User: A tryptophan sits on a helix in the binding site of my target, an endoflagellar protein from Chloroflexota. What makes a better 89-residue minibinder against this surface?

The target is: MIKLTRLNGSELWVNADLIEFLEATPDTVISLVDGKKIVVADPPERVVAAIIAYWRQINAVPRRFTYAERGHGEPNASGQSQPAPQEG

The starting binder is: SAEEERRKFERFAKLVKAYIEKHRKSIEEKFFKYYMTVLKLAKDAEDVKAIAINFVKILKLLREKKGESFYSDELIKEDEEFVEYLKSN

Here is the predicted structure of the unmutated complex.
């Protein structure tokens, strides 16, 4: 998800994977794959930069991307990494 | 150096563009146009890498949605090698 700004200043969260294309006419118009259009205050270059920045973030810390962690990983978010089994 | 970074960007942009174009027939035109537009606006090699990694993720999802799992092993290996090359350079 990327956070953009509507013309009225309110926040808008957009799934970058649903964006089909962008236009500048003269406002930035985001066209979604379902045919909806969203007008935002962000310049097109800023929207693209936000999309790419989001992708850089999820690629740096992928929850479901690492093969080793997925093959050995238990949902052990308590900071435990020992092989000692403490399933609760 | 700025000159070496610019050459890397141009090299990676060409590679990623060719990779997306290679898969044009495997994806809907809306996704092809989207990734081509985003790639055109990339500013450096790190942007290009992020675009490529995400394209590979979307490509896998689109293939699963179409039921193209028959070739998944070969396609997965090709995608992984491409991403690994970009990450290693």
């Amino acid at each position: 998800m990327i956070k953009l700004t509507r013309l009225n200043g309110s926040e808008l969260w957009v799934n970058a994977d649903l964006i089909e294309f962008l236009e500048a006419t003269p406002d930035t118009v985001i066209s979604l794959v379902d045919g909806k259009k969203i007008v935002v205050a962000d310049p097109p270059e800023r929207v693209v930069a936000a999309i790419i920045a989001y992708w850089r973030q999820i690629n740096a810390v992928p929850r479901r991307f690492t093969y080793a962690e997925r093959g050995h990983g238990e949902p052990n978010a308590s900071g435990q990494s020992q092989p000692a089994p403490q399933e609760g | 150096s700025a000159e070496e970074e610019r050459r890397k960007f141009e090299r990676f942009a060409k590679l990623v563009k060719a990779y997306i174009e290679k898969h044009r027939k495997s994806i809907e035109e809306k996704f092809f146009k989207y990734y081509m537009t985003v790639l055109k606006l990339a500013k450096d090699a790190e942007d290009v890498k992020a675009i490529a990694i995400n394209f590979v993720k979307i490509l896998k999802l689109l293939r699963e949605k179409k039921g193209e799992s028959f070739y998944s092993d070969e396609l997965i290996k090709e995608d992984e090698e491409f991403v690994e090359y970009l990450k290693s350079n």

Expert: That residue is Trp55, and the binder's Tyr35, Val38, Ala50, Ile51 and Asn54 gather around it. The site also includes the target's helical Val48, Ile52 and Arg56, and a strand running from Glu20 to Glu23. All structures and binding effects here are computed predictions, not laboratory measurements. Each step is compared with the current lead, the best design up to that point.

User: What does N54D do in the binder's third helix?

Expert: It comes out behind in the prediction. Asn54 rests against the target's Trp55, whereas the aspartate variant has no reliable placement. The side chains are similar in size, so the likely cost is putting a water-loving charge against the indole ring. The starting design stays.

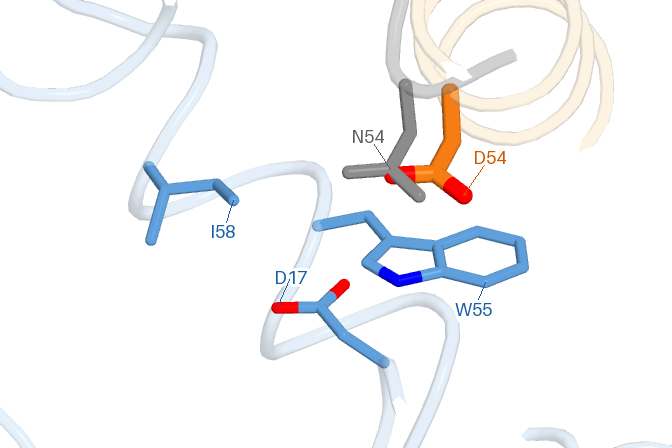
N54D with target Asp17, Trp55 and Ile58; close-ups show the old side chain in gray, the new one in orange and target residues in blue. Throughout, dashed lines are the polar contacts of just the one model drawn; a bond that most other predictions lack is treated as absent in the text.

User: And E28K, in a binder loop?

Expert: This edit is predicted to boost binding. Glu28 has no steady partner, but Lys28 forms a salt bridge with the target's Glu20. Reversing the charge plausibly turns repulsion near the strand into attraction. The variant becomes the current lead.

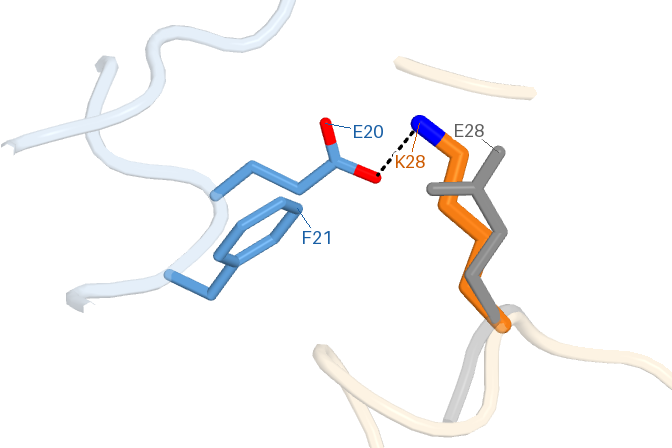
E28K with target Glu20 and Phe21, the old binder overlaid on the new pose.

User: How does K8R fare in the first helix?

Expert: Predicted binding is essentially unchanged. Neither lysine nor arginine holds a contact with the target, and the positive charge is preserved, so the interface has little to respond to. Lys8 stays.

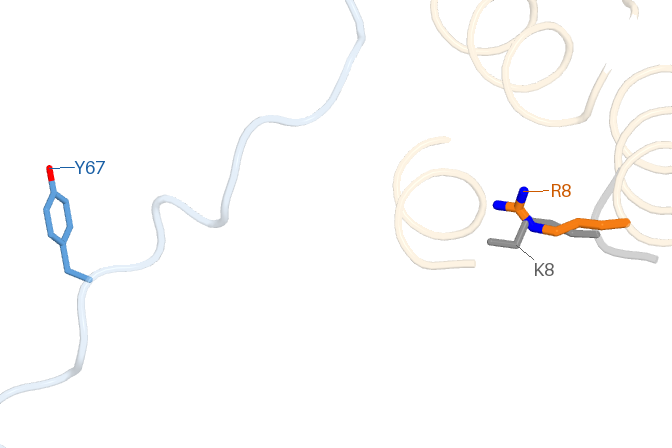
K8R with target Tyr67.

User: What about the same swap in the loop, K28R?

Expert: It comes out about level in silico. Arginine keeps the salt bridge to the target's Glu20 and also leans on Phe21, to no evident advantage. The positive charge seems to matter more than which residue supplies it. The current lead keeps Lys28.

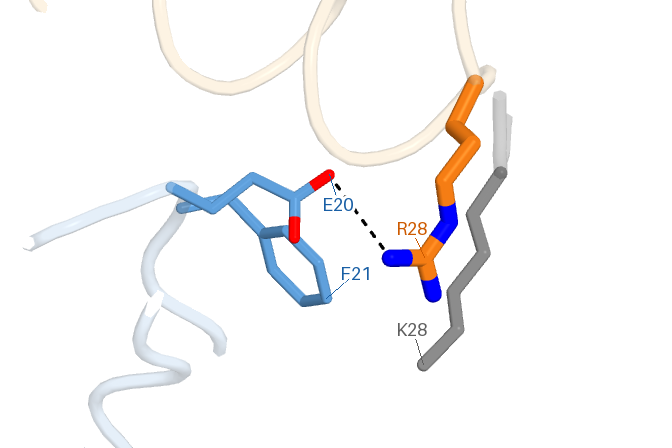
K28R with target Glu20 and Phe21.

User: What happens with E46M in the third helix?

Expert: The variant is expected to be a far weaker binder. Glu46 lies against the target's Arg56, and with methionine there is no dependable bound arrangement. Although that contact is not a salt bridge, a negative charge near the arginine probably helps in a way a neutral chain cannot. Glu46 is retained.

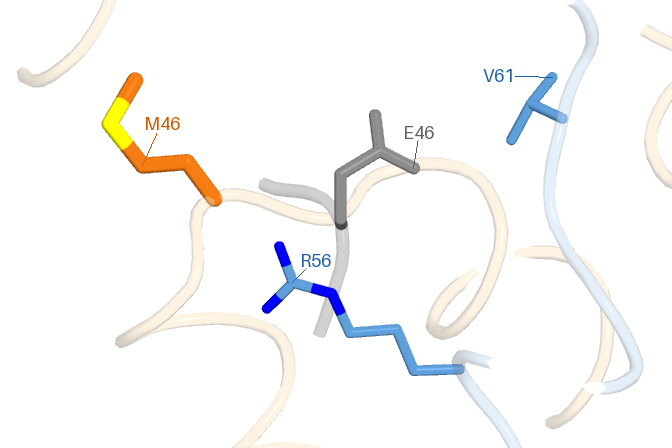
E46M with target Arg56 and Val61, the variant overlaid on the earlier design's pose.

User: And D44R, in the loop just before that helix?

Expert: It is predicted to destabilize the complex severely. Asp44 makes a salt bridge with the target's Arg56, while the arginine variant cannot be placed with confidence. The edit removes an attractive pairing and presumably sets like charges against each other, so Asp44 stays.

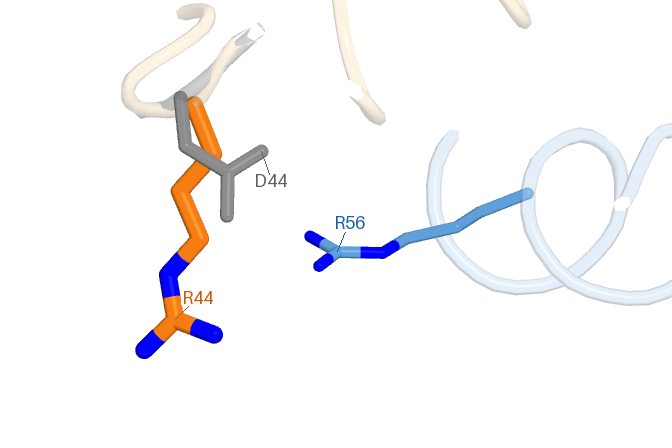
D44R with target Arg56, the variant superimposed on the earlier design's pose.

User: What does L62I do, further along the third helix?

Expert: The prediction shows no real change. Leu62 touches the target's Glu20 and Val33. Isoleucine keeps only Glu20, while the binder's Lys28 adds packing against that same glutamate. The loss and gain may offset each other, and the edit is not carried forward.

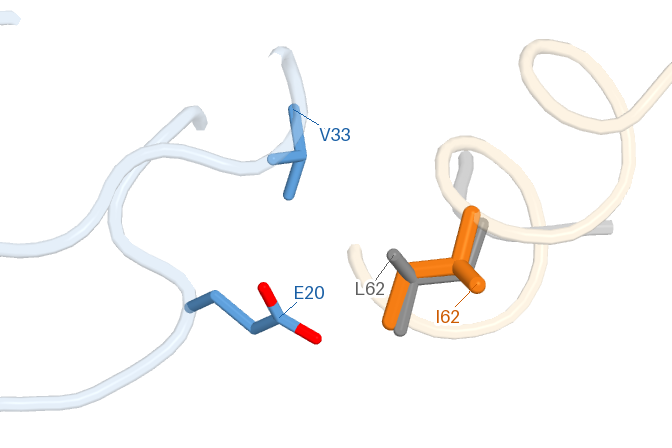
L62I with target Glu20 and Val33.

User: How about F31D in the second helix?

Expert: It underperforms badly in silico. Phe31 lies against the target's Glu20, and the aspartate variant finds no convincing position on the target. Repulsion between neighboring carboxylates is a reasonable explanation. The current lead is unchanged.

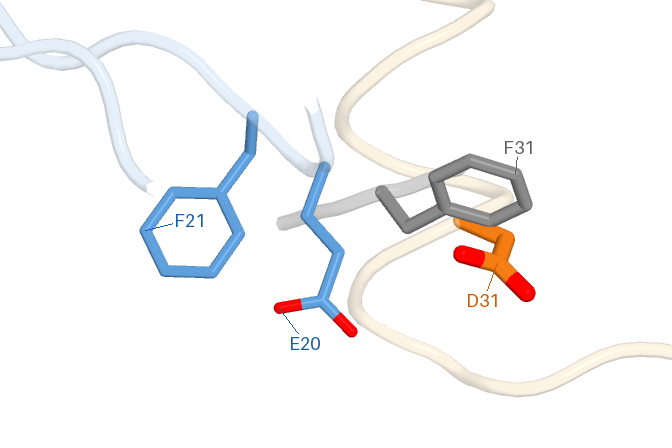
F31D with target Glu20 and Phe21.

User: What follows from I51V in the binder's third helix?

Expert: Expected binding stays about the same. The binder's Ile51 contacts the target's Ile52 and Trp55, whereas the shorter valine only grazes Trp55. Meanwhile, the binder's Tyr34 picks up the target's Ile19, which may compensate. Isoleucine is kept.

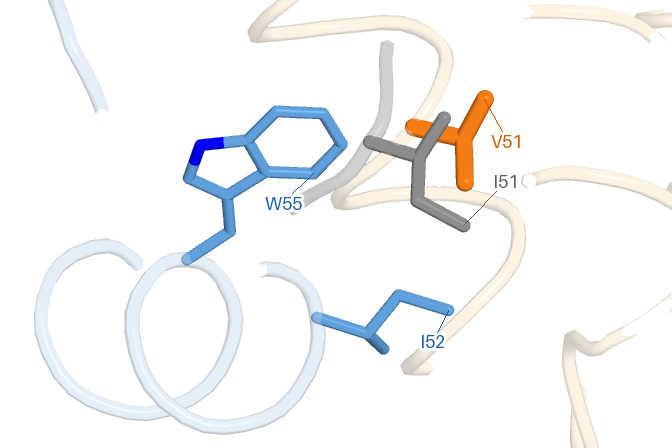
I51V with target Ile52 and Trp55.

User: And Y34N in the second helix?

Expert: This step is predicted to diminish binding. Tyr34 spreads across the target's Glu20, Phe21 and Leu22. Asparagine still touches Phe21 and makes a hydrogen bond to the Leu22 backbone, but that apparently cannot replace the broad coverage of an aromatic ring. Tyr34 stays.

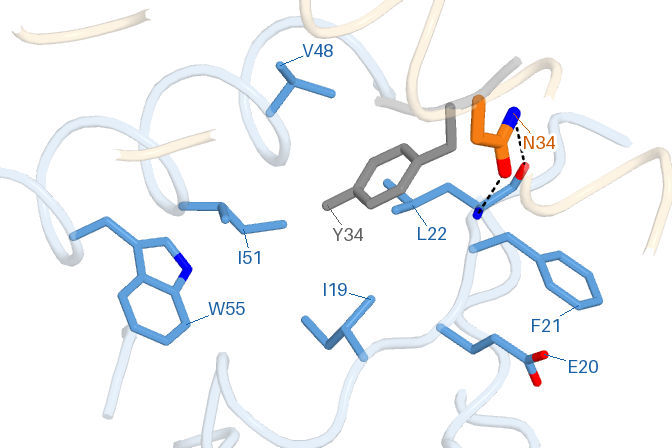
Y34N with target residues including Ile19, Glu20, Phe21 and Leu22.

User: What about F31S, in the same helix?

Expert: It comes out far ahead in the prediction. Where phenylalanine simply rests on the target's Glu20, serine hydrogen bonds to that residue's backbone and touches Phe21. Elsewhere, the binder's Lys28 gains packing against Glu20, its Tyr34 reaches the target's Ile19, and its Leu62 leaves Glu20. The binder's Asn54 trades a hydrogen bond to the target's Trp55 for one to Asp17.

A small, neutral hydroxyl probably lets the helix settle against the strand. Aspartate is also smaller than phenylalanine, so shrinking alone does not seem sufficient. Ser31 joins Lys28 in the current lead.

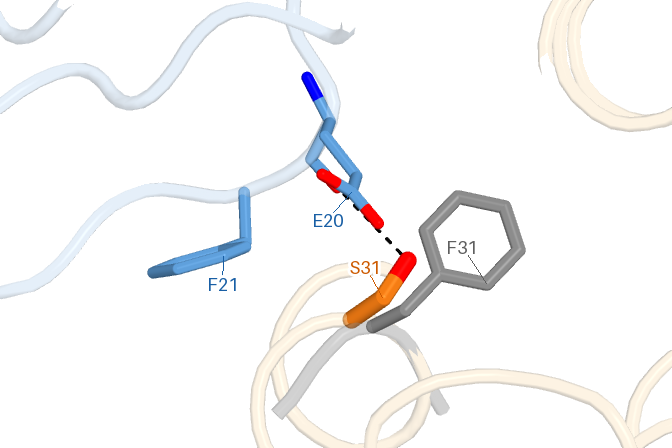
F31S with target Glu20 and Phe21.

User: With Ser31 in place, how does L62I fare?

Expert: Here it underperforms in silico. Leu62 now contacts only the target's Val33, and isoleucine gives that up for a glancing touch on Glu20. The binder's Lys65 also loses its packing against the target's Asp34, though Ser31 gains some against Glu20. An edit that was neutral earlier may cost more now because no firm contact remains at this position. Leu62 stays.

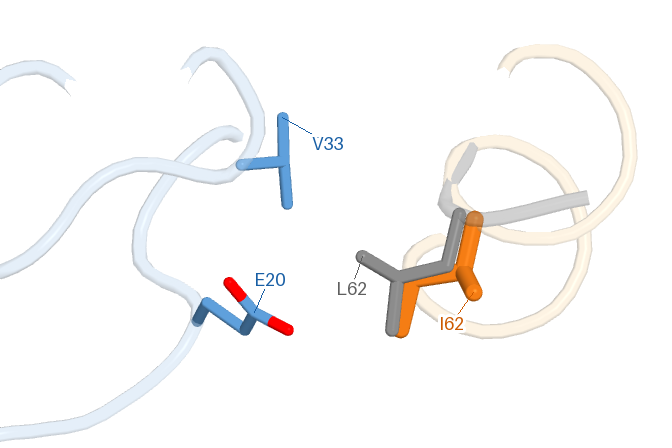
L62I in the Ser31 design, with target Glu20 and Val33.

User: What does Y19L do in the first helix?

Expert: It makes no appreciable difference to predicted binding. Neither side chain engages the target steadily. The hydrogen bond from the binder's Asn54 to the target's Asp17 disappears, which suggests that it contributes little. The current lead keeps Tyr19.

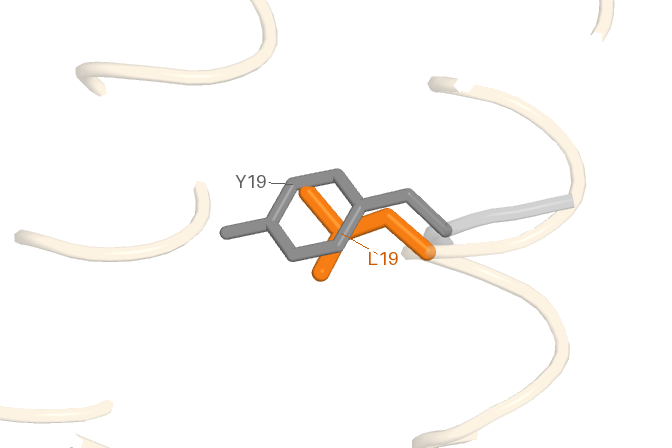
Y19L, with no target residue near enough to draw.

User: And K65M in the third helix?

Expert: A much weaker binder is expected. Lys65 hydrogen bonds to the backbone of the target's Val33 and lies against Asp34, while the methionine variant has no trustworthy docked position. Methionine has similar reach but lacks the charged amino group, so the hydrogen bond, the charge near Asp34, or both probably matter. Lys65 is retained.

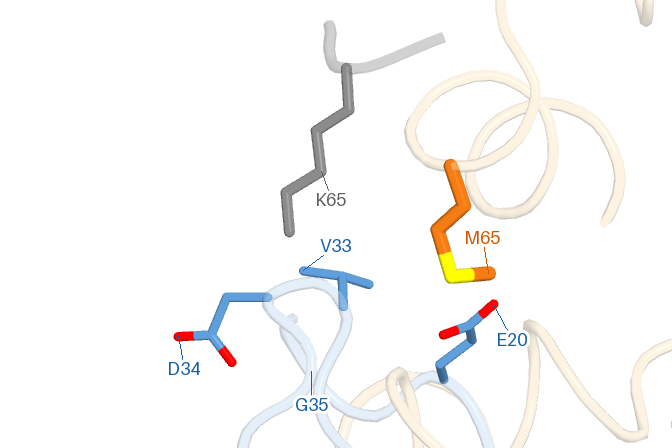
K65M with target Glu20, Val33, Asp34 and Gly35, the variant overlaid on the earlier design's pose.

User: How about L62G?

Expert: It falls far behind in the prediction. Glycine has no side chain to replace leucine's contact with the target's Val33. The binder's Asn54 also loses its hydrogen bond to Asp17, and its Ile58 and Lys65 lose packing against the target's Leu18 and Asp34, respectively. An empty space and a more flexible helix could both loosen this region. The edit is dropped.

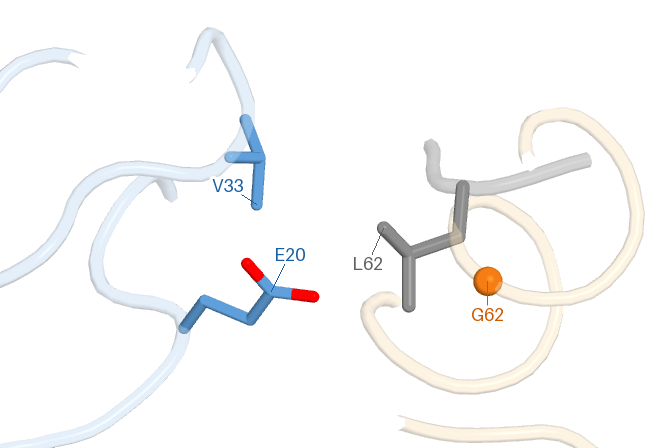
L62G with target Glu20 and Val33.

User: What happens with T37F in the second helix?

Expert: It is predicted to stabilize the complex. Thr37 makes no lasting contact, whereas phenylalanine reaches the target's Pro44, Glu45 and Val48. The ring likely buries nonpolar surface that threonine is too short to cover. The binder's Asn54 loses its hydrogen bond to Asp17, again suggesting that this bond is dispensable. Phe37 enters the current lead.

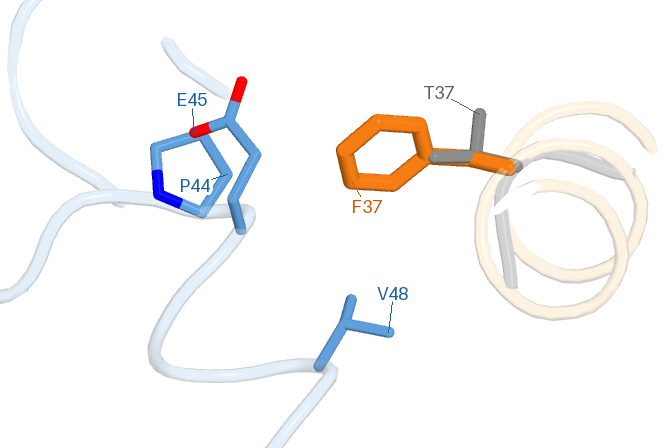
T37F with target Pro44, Glu45 and Val48.

User: And Y19L on this background?

Expert: The two designs are roughly tied in silico. As before, neither tyrosine nor leucine at this first-helix position has a steady target contact, and Tyr19 stays.

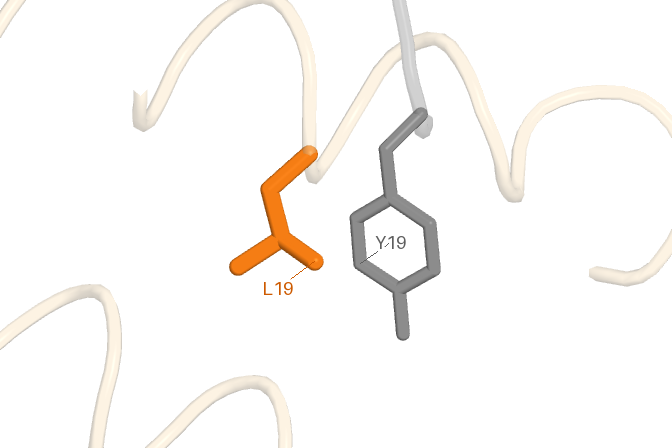
Y19L in the Phe37 design, with no target residue close enough to show.

User: Which design is best overall?

Expert: The E28K/F31S/T37F variant, which comes out far ahead of the start in the prediction and has a confidently modelled interface.

Its sequence is: SAEEERRKFERFAKLVKAYIEKHRKSIKEKSFKYYMFVLKLAKDAEDVKAIAINFVKILKLLREKKGESFYSDELIKEDEEFVEYLKSN

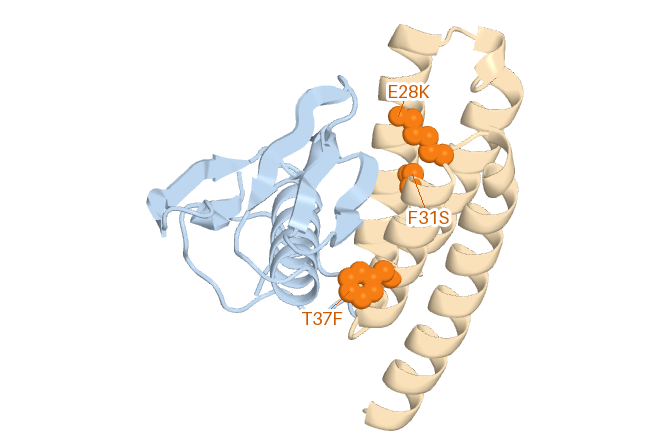
The whole final complex, with the target in pale blue, the binder in pale orange and the E28K/F31S/T37F side chains as orange spheres.

User: So what does this target want from a binder?

Expert: Along the target's strand, the predictions favor a positive side chain at binder position 28 to pair with Glu20, a small neutral hydrogen bonder at 31 to meet the backbone, and a broad aromatic ring at 34. The binder's Lys30 also pairs with the target's Glu23, though no edit tests it.

On the target's helical face, they favor a large hydrophobic residue at binder position 37, where it joins Val38 and Leu41 in covering the target's Val48. Neutral asparagine is preferred to aspartate at 54, beside Trp55, and acidic residues at 44 and 46 suit Arg56. At the target's Val33 and Asp34 loop, they favor leucine at 62 and lysine at 65, although Lys65 is not among the final model's steady contacts.

The predictions argue against placing acids near the target's Glu20, removing or reversing negative charge near Arg56, and trimming the binder's Tyr34 or Leu62. The edits at binder positions 8 and 19, which lack steady target contacts, offer no predicted gain.